The surface this nanobody covers is a short helical stretch, with its flanking loops, on the molybdopterin synthase sulfur carrier subunit from Gammaproteobacteria. All structures and effects described here come from computation, and none from experiment.

The target sequence is: MKANQIHIRFFASLREAVGCAELVQPLSEACQAADLLTMLANRKELAAVDFAERNLLVAINQQLAGWQDWVTPGDEVAFFPPVTGG

The starting nanobody is: QVQLQESGGGLVQAGGSLRLSCATSTHIPSLYGMAWFRQAPGKEREFVAVLYARIGIPDYANSVKNRFTISRDNAKNTVYLQMNSLKPEDTAVYYCAAKDKPGGANRTENYDNWGQGTQVTVSS

Backbone model:
Amino acid sequence: MKANQIHIRFFASLREAVGCAELVQPLSEACQAADLLTMLANRKELAAVDFAERNLLVAINQQLAGWQDWVTPGDEVAFFPPVTGG
Amino acid sequence: QVQLQESGGGLVQAGGSLRLSCATSTHIPSLYGMAWFRQAPGKEREFVAVLYARIGIPDYANSVKNRFTISRDNAKNTVYLQMNSLKPEDTAVYYCAAKDKPGGANRTENYDNWGQGTQVTVSS
């Protein structure tokens, strides 16, 4: 049986705003990446974080993804702001 | 229960622009998303655009990408669809919808609240 959770990582200025590098989100069935971030944003401890100002990107299992891409229980999902090229 | 009211539809020539509005009865960032769908006669309702309102991220159907822009004014509880470079194929009734739960943004069953629709007609 797959785990009932998603492993979340935050990088760069988002990590600093959130106040932690990692956390676990309970998830019993697949959802889209945008819905996952919305669930995180609705958690009490993250309510003050403004995810909307950051033009965020998402990676699923270390591959850059789109916001309608599916996340399944057991995945590792990273959220981060864009970096300037370089 | 979210109440939705579209406006701004009309007749426009190909290549023209229209802006649709959707007034809502609720604070938009409290929703999972606000979306526009459209339905041409004899066809199924099809996804056009979504704004994931809590996190401020838009997404679009491929057929309208780079021509349509979804946006919002949270103070007015209003979502907009700016439609540029309109084509006759864009002719449809356009519906505003709200999702207050997770689920695929392009599937109508994930939206519990719908407006009455506004007609957009693009003449050649």

Numbering runs sequentially along each chain, without an antibody scheme. The binder's CDR1 rests Tyr32 on target Thr38 and Met39, while its CDR2 spans target Ala34, Leu37, Ala41, Trp67 and Gln68. From CDR3, Lys99 forms a salt bridge with target Asp35. Each step starts from the best design so far and is compared with it.

The first step pairs Tyr52Trp with Arg54Lys in CDR2, and is predicted to make the binder stick more tightly. Tyr52 touches only target Ala34, whereas the larger tryptophan also reaches Trp67 and Gln68 and hydrogen-bonds to Asp35. Lys54 still lies against target Ala41 but gives up arginine's contact with Thr38 and its hydrogen bonds to Asn42 and the Ala41 backbone. The tryptophan's gains may outweigh these losses, though neither swap is tested alone here. Both are carried forward.

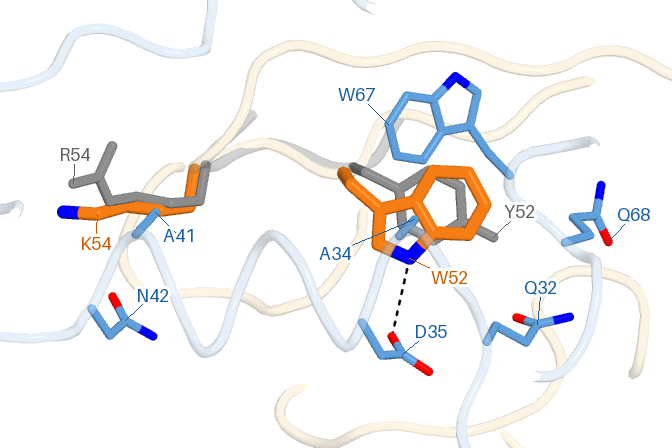
Tyr52Trp and Arg54Lys near target Ala34, Asp35, Ala41 and Trp67, with old side chains gray, new ones orange and target residues blue. Each close-up shows one of several predicted models, with close polar atoms joined by dashes; the discussion ignores those that don't recur across predictions.

Following Asp59His, also in CDR2, the binder is expected to bind far more weakly. Aspartate hydrogen-bonds to target Gln68, but with histidine the model finds no reliable placement for the binder. A bulkier, mostly neutral ring is probably a poor substitute for the short carboxylate, and Asp59 stays.

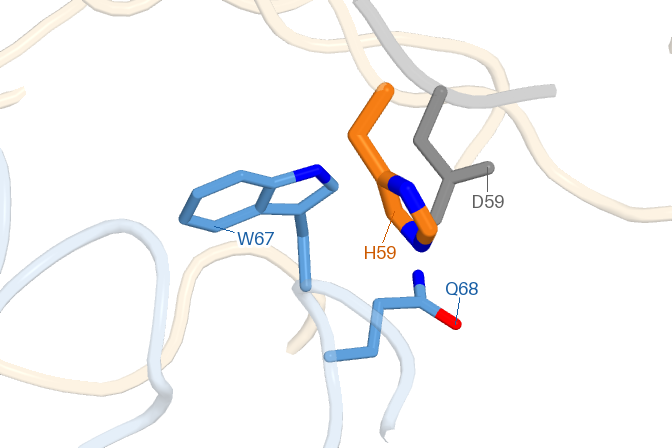
Asp59His beside target Trp67 and Gln68.

With Ile55Tyr, the modelled complex weakens greatly. Isoleucine sits in a nonpolar patch formed by target Ala34, Leu37 and Phe51. The tyrosine variant has no dependable binding position, which suggests that its ring is too large for the space. The swap is dropped.

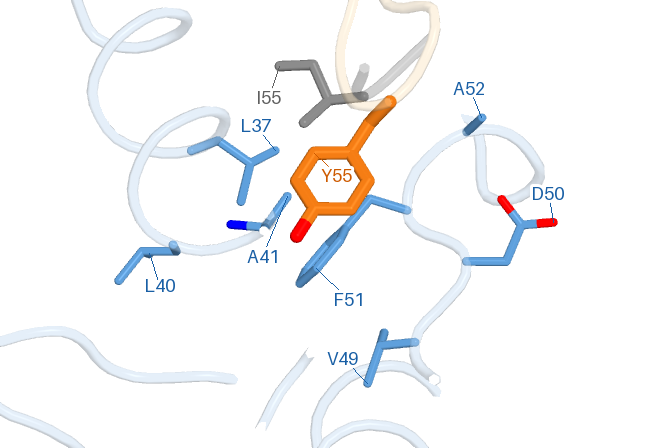
Ile55Tyr, overlaid on the earlier pose, near target Leu37, Ala41 and Phe51.

In the Ile55Val variant, the predicted interaction is strengthened. Valine, one carbon smaller, lets go of target Ala34 but keeps Leu37 and Phe51. A lost contact does not explain a gain, though the compact side chain may fit more comfortably. Val55 joins the best design so far.

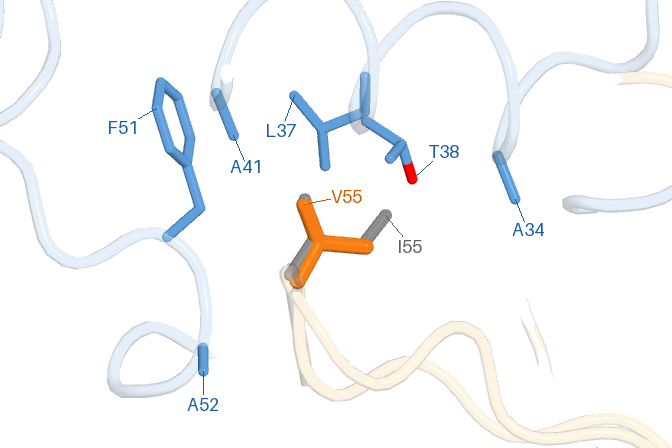
Ile55Val among target Ala34, Leu37 and Phe51.

For Lys54Leu together with Gly104His, computed binding strength is lower. Leu54 leaves target Ala41 for Leu37, Phe51 and Ala52, while binder Val55 shifts off that patch onto target Trp67. In CDR3, His104 presses on target Gln32 and Trp70, which glycine only grazes, and binder Asp59 loses its bond to target Gln68. The new contacts seem to come at the expense of existing ones, and neither swap is kept.

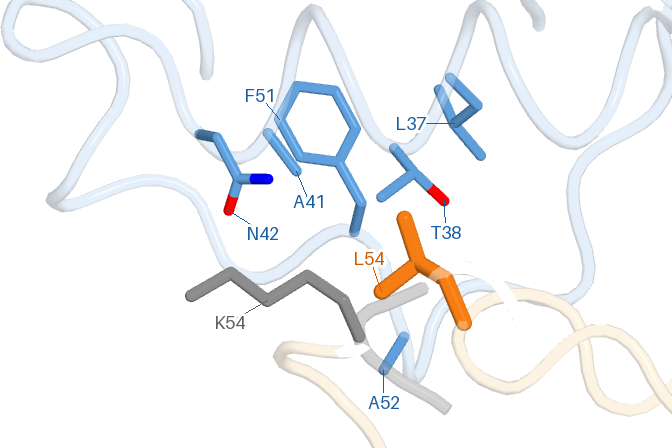
Lys54Leu near target Leu37, Ala41, Phe51 and Ala52.

Under Asp59Glu, predicted binding is much worse. The longer acid trades the original hydrogen bond to target Gln68 for bonds to its backbone and to Gln32, and it also touches Trp67. Binder Tyr32 gains hydrogen bonds, but Trp52 loses its bond to target Asp35 and the Lys99 salt bridge breaks. Keeping the charge is apparently not enough, since an extra carbon seems to disturb the wider network. Aspartate remains.

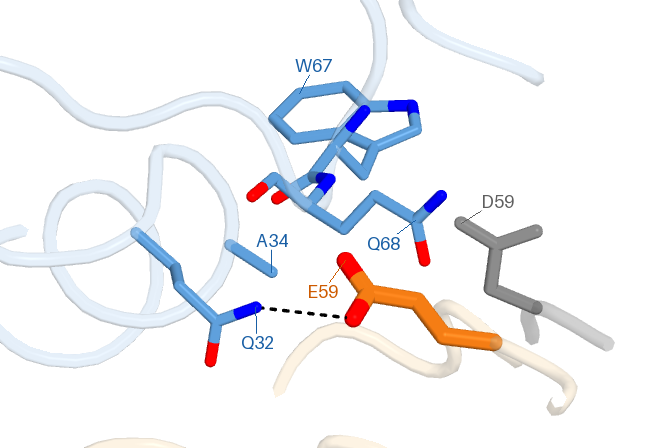
Asp59Glu among target Gln32, Trp67 and Gln68.

Combining Ile57Trp in CDR2 with Asn106Met in CDR3 is predicted to loosen the binder's grip severely. Beforehand, Ile57 rests on target Trp67 and Asn106 just brushes Gln68; afterward, the binder cannot be placed with confidence. Crowding by the tryptophan is plausible, but the two effects cannot be separated. Both swaps are discarded.

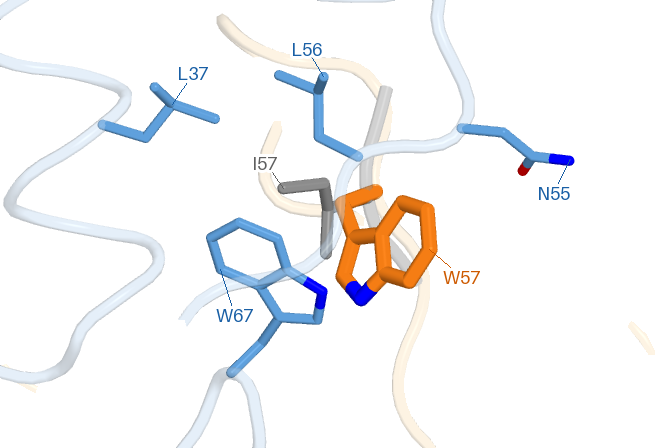
Ile57Trp, overlaid on the earlier pose, near target Leu37 and Trp67.

After Gly56Lys in CDR2, the binder is expected to bind about as strongly as before. Glycine scarcely meets target Ala52, whereas lysine lies along Glu53 and hydrogen-bonds to its backbone. Binder Lys54 picks up target Leu37 and Thr38, but Val55 moves from Leu37 and Phe51 to Ala34, and Trp52 loses its bond to Asp35. Gains and losses appear to cancel, so Gly56 stays.

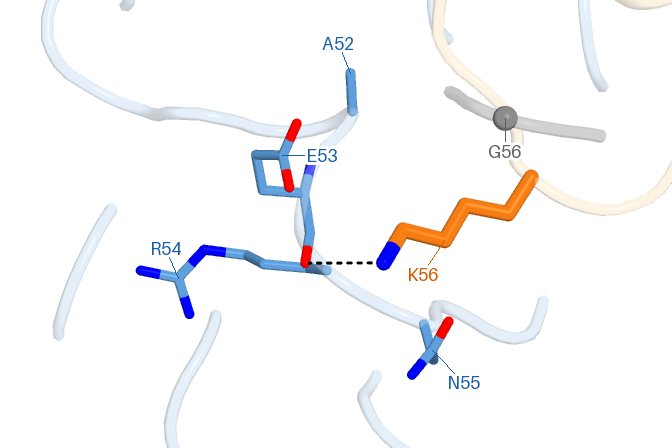
Gly56Lys near target Ala52 and Glu53, with the old binder overlaid on the new pose.

Owing to the pair Trp52Tyr and Gly56Asn, the computed complex weakens sharply. The restored tyrosine keeps target Ala34 and hydrogen-bonds to Gln32, but lacks tryptophan's contacts with Asp35 and Gln68. Asn56 settles against target Ala52, while binder Val55 loses Phe51. This fits the first step in favoring tryptophan, although the asparagine may share the blame. Neither swap is retained.

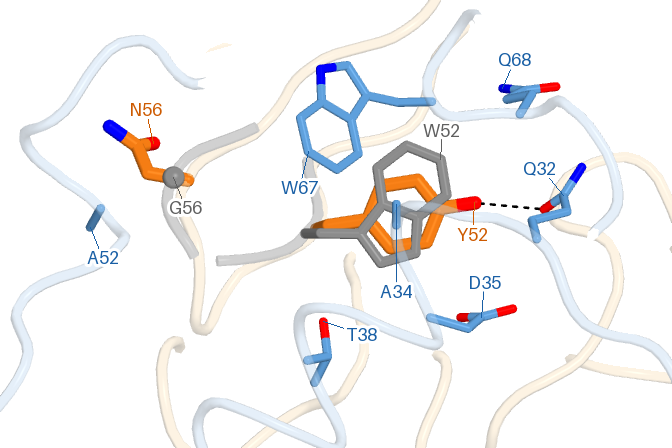
Trp52Tyr and Gly56Asn near target Gln32, Ala34, Asp35 and Ala52.

In the variant carrying Val55Tyr and Pro102Ile, the predicted interaction is greatly weakened. Val55 normally meets target Leu37 and Phe51, and Pro102 in CDR3 lies on Asp35 and Met39, but the variant yields no trustworthy arrangement. Tyrosine at 55 has already had this effect alone, so little can be learned about the proline. Both swaps are set aside.

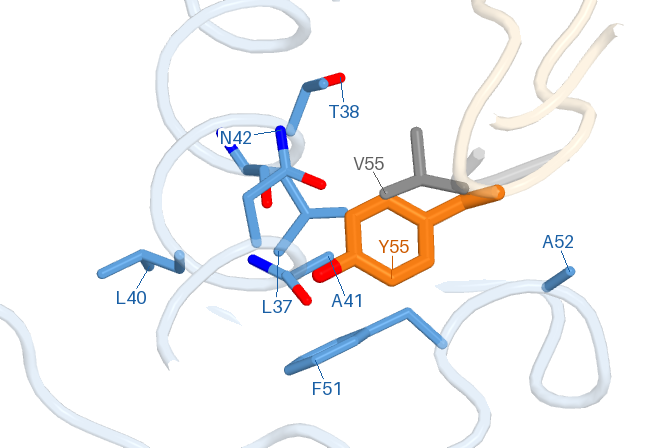
Val55Tyr, overlaid on the earlier pose, near target Leu37, Ala41 and Phe51.

Modelled binding strength for Tyr32Trp plus Gly103Tyr falls below that of the best design so far. Trp32 keeps tyrosine's contacts with target Asp35 and Thr38, adding Met39 and a hydrogen bond to Asp35. Tyr103 preserves glycine's backbone bond to Asp35 and spreads over target Glu29, Ala30, Cys31 and Trp70. Yet binder Lys99 loses its salt bridge, a cost the extra packing may not repay. The pair is dropped.

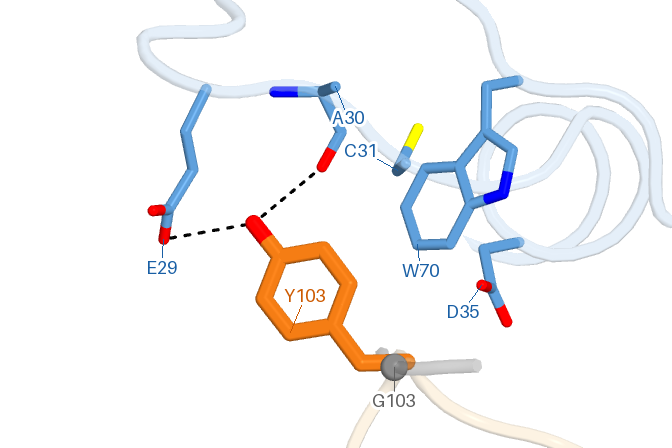
Gly103Tyr near target Glu29, Ala30, Cys31, Asp35 and Trp70.

Under Tyr32Leu, computed binding is worse. Tyrosine covers target Asp35 and Thr38, while leucine reaches only Thr38. Nearby, binder Trp52 trades packing on target Gln68 for Asp35, and Ile57 picks up Ala34. A flat ring probably covers this side of the helix better than a shorter, branched chain, and Tyr32 stays.

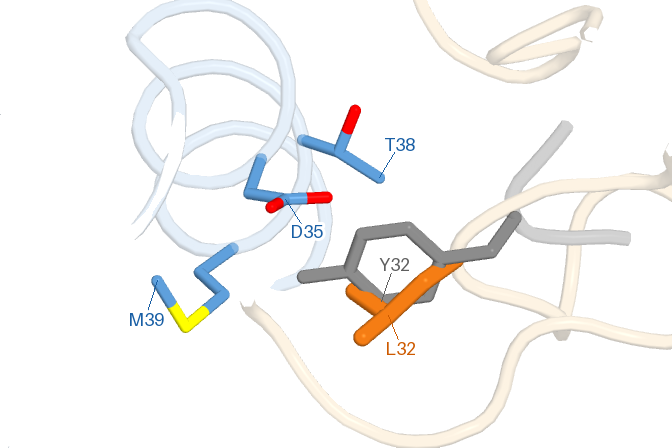
Tyr32Leu beside target Asp35, Thr38 and Met39.

The swap Gly56Arg is predicted to leave the binder sticking about as tightly as before. Like lysine, arginine lies on target Glu53 and bonds to its backbone, and it also reaches target Asn55. The same shifts follow at binder Trp52, Lys54 and Val55. Long basic side chains here seem to rearrange contacts without net benefit, so glycine is kept.

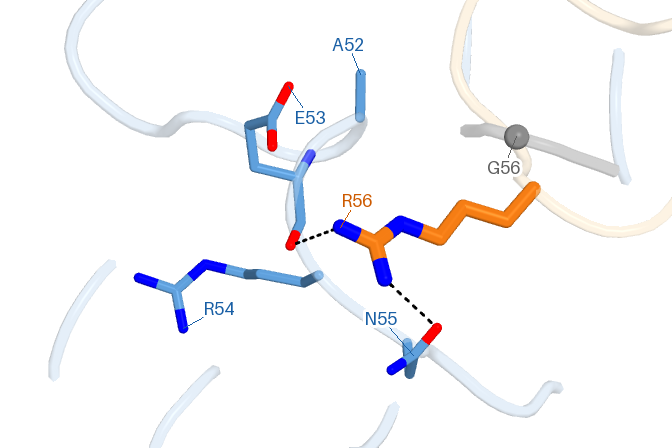
Gly56Arg near target Glu53 and Asn55, with the old binder overlaid on the new pose.

Following Lys99Leu, the binder is expected to bind far more weakly. Leucine cannot replace the salt bridge to target Asp35 and finds no stable partner, and binder Pro102 also slips off target Met39. This single swap is the most direct evidence that the charge pair matters. Lys99 stays.

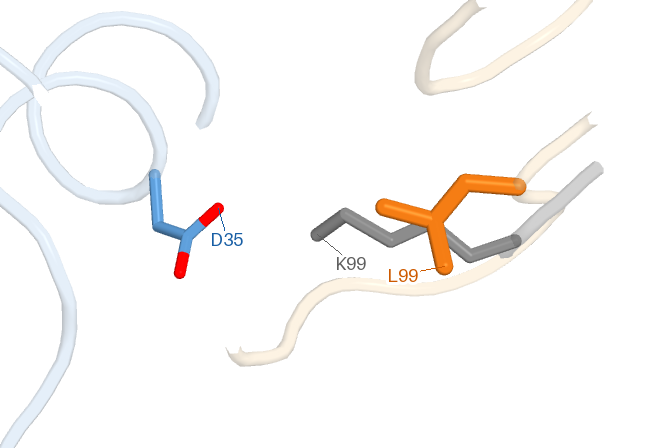
Lys99Leu opposite target Asp35.

With Gly103Ala, the modelled complex strengthens. Glycine's backbone hydrogen bond to target Asp35 disappears, and alanine only skims Gln32 and Asp35. The gains lie elsewhere: binder Trp52 now packs against target Asp35, and Asn106 hydrogen-bonds to Gln68. Alanine allows fewer backbone conformations than glycine and may steady CDR3 in a useful shape. The swap is carried forward.

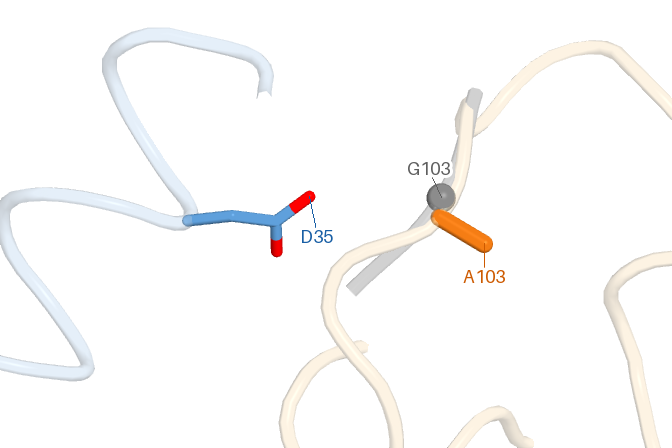
Gly103Ala beside target Asp35.

In the Gly104Leu variant, the predicted interaction is much weakened. Leucine leans on target Gln32 and Trp70, which glycine hardly touches, but binder Tyr32 loses target Asp35 and Met39, and Asn106 loses its bond to Gln68. As with the earlier histidine, bulk here may push other contacts out of place. Gly104 stays.

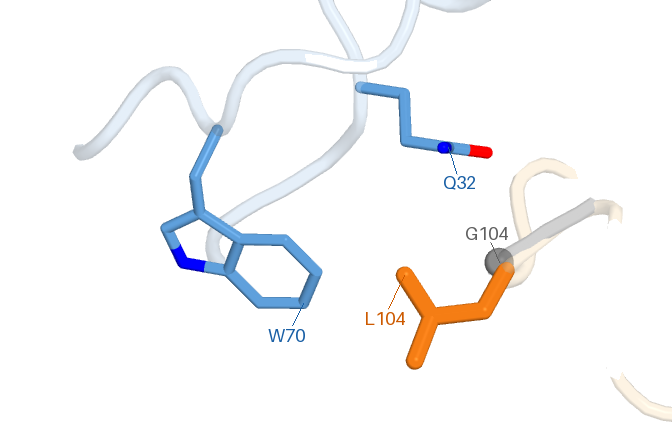
Gly104Leu between target Gln32 and Trp70.

The best design overall carries Tyr52Trp, Arg54Lys, Ile55Val and Gly103Ala. It is predicted to bind far better than the starting nanobody, with a confidently modelled interface.

Its sequence is: QVQLQESGGGLVQAGGSLRLSCATSTHIPSLYGMAWFRQAPGKEREFVAVLWAKVGIPDYANSVKNRFTISRDNAKNTVYLQMNSLKPEDTAVYYCAAKDKPAGANRTENYDNWGQGTQVTVSS

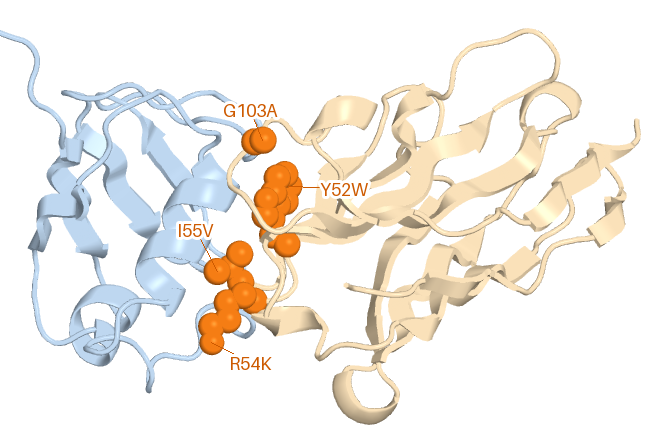
The final complex, with the target pale blue, the binder pale orange and the changed side chains as orange spheres.

The predictions favor a binder built around target Asp35, with Lys99 supplying a positive charge, Trp52 a broad ring and a hydrogen bond, and Tyr32 and Pro102 packing alongside. The target's Leu37 and Phe51 suit a small nonpolar side chain such as valine at binder position 55, while Ile57 covers target Trp67. Target Gln68 is best served by a short acid at 59, supported by Asn106. In CDR3, the predictions favor alanine at 103 and glycine at 104, next to the backbone bond from Ala105 to target Gln32.

They disfavor tyrosine at 55, leucine at 32 or 99, larger residues at 59 and bulk at 104, and they show no gain from a long basic side chain at 56. On this surface, new contacts tend not to pay when they disturb those already made with target Asp35 and Gln68.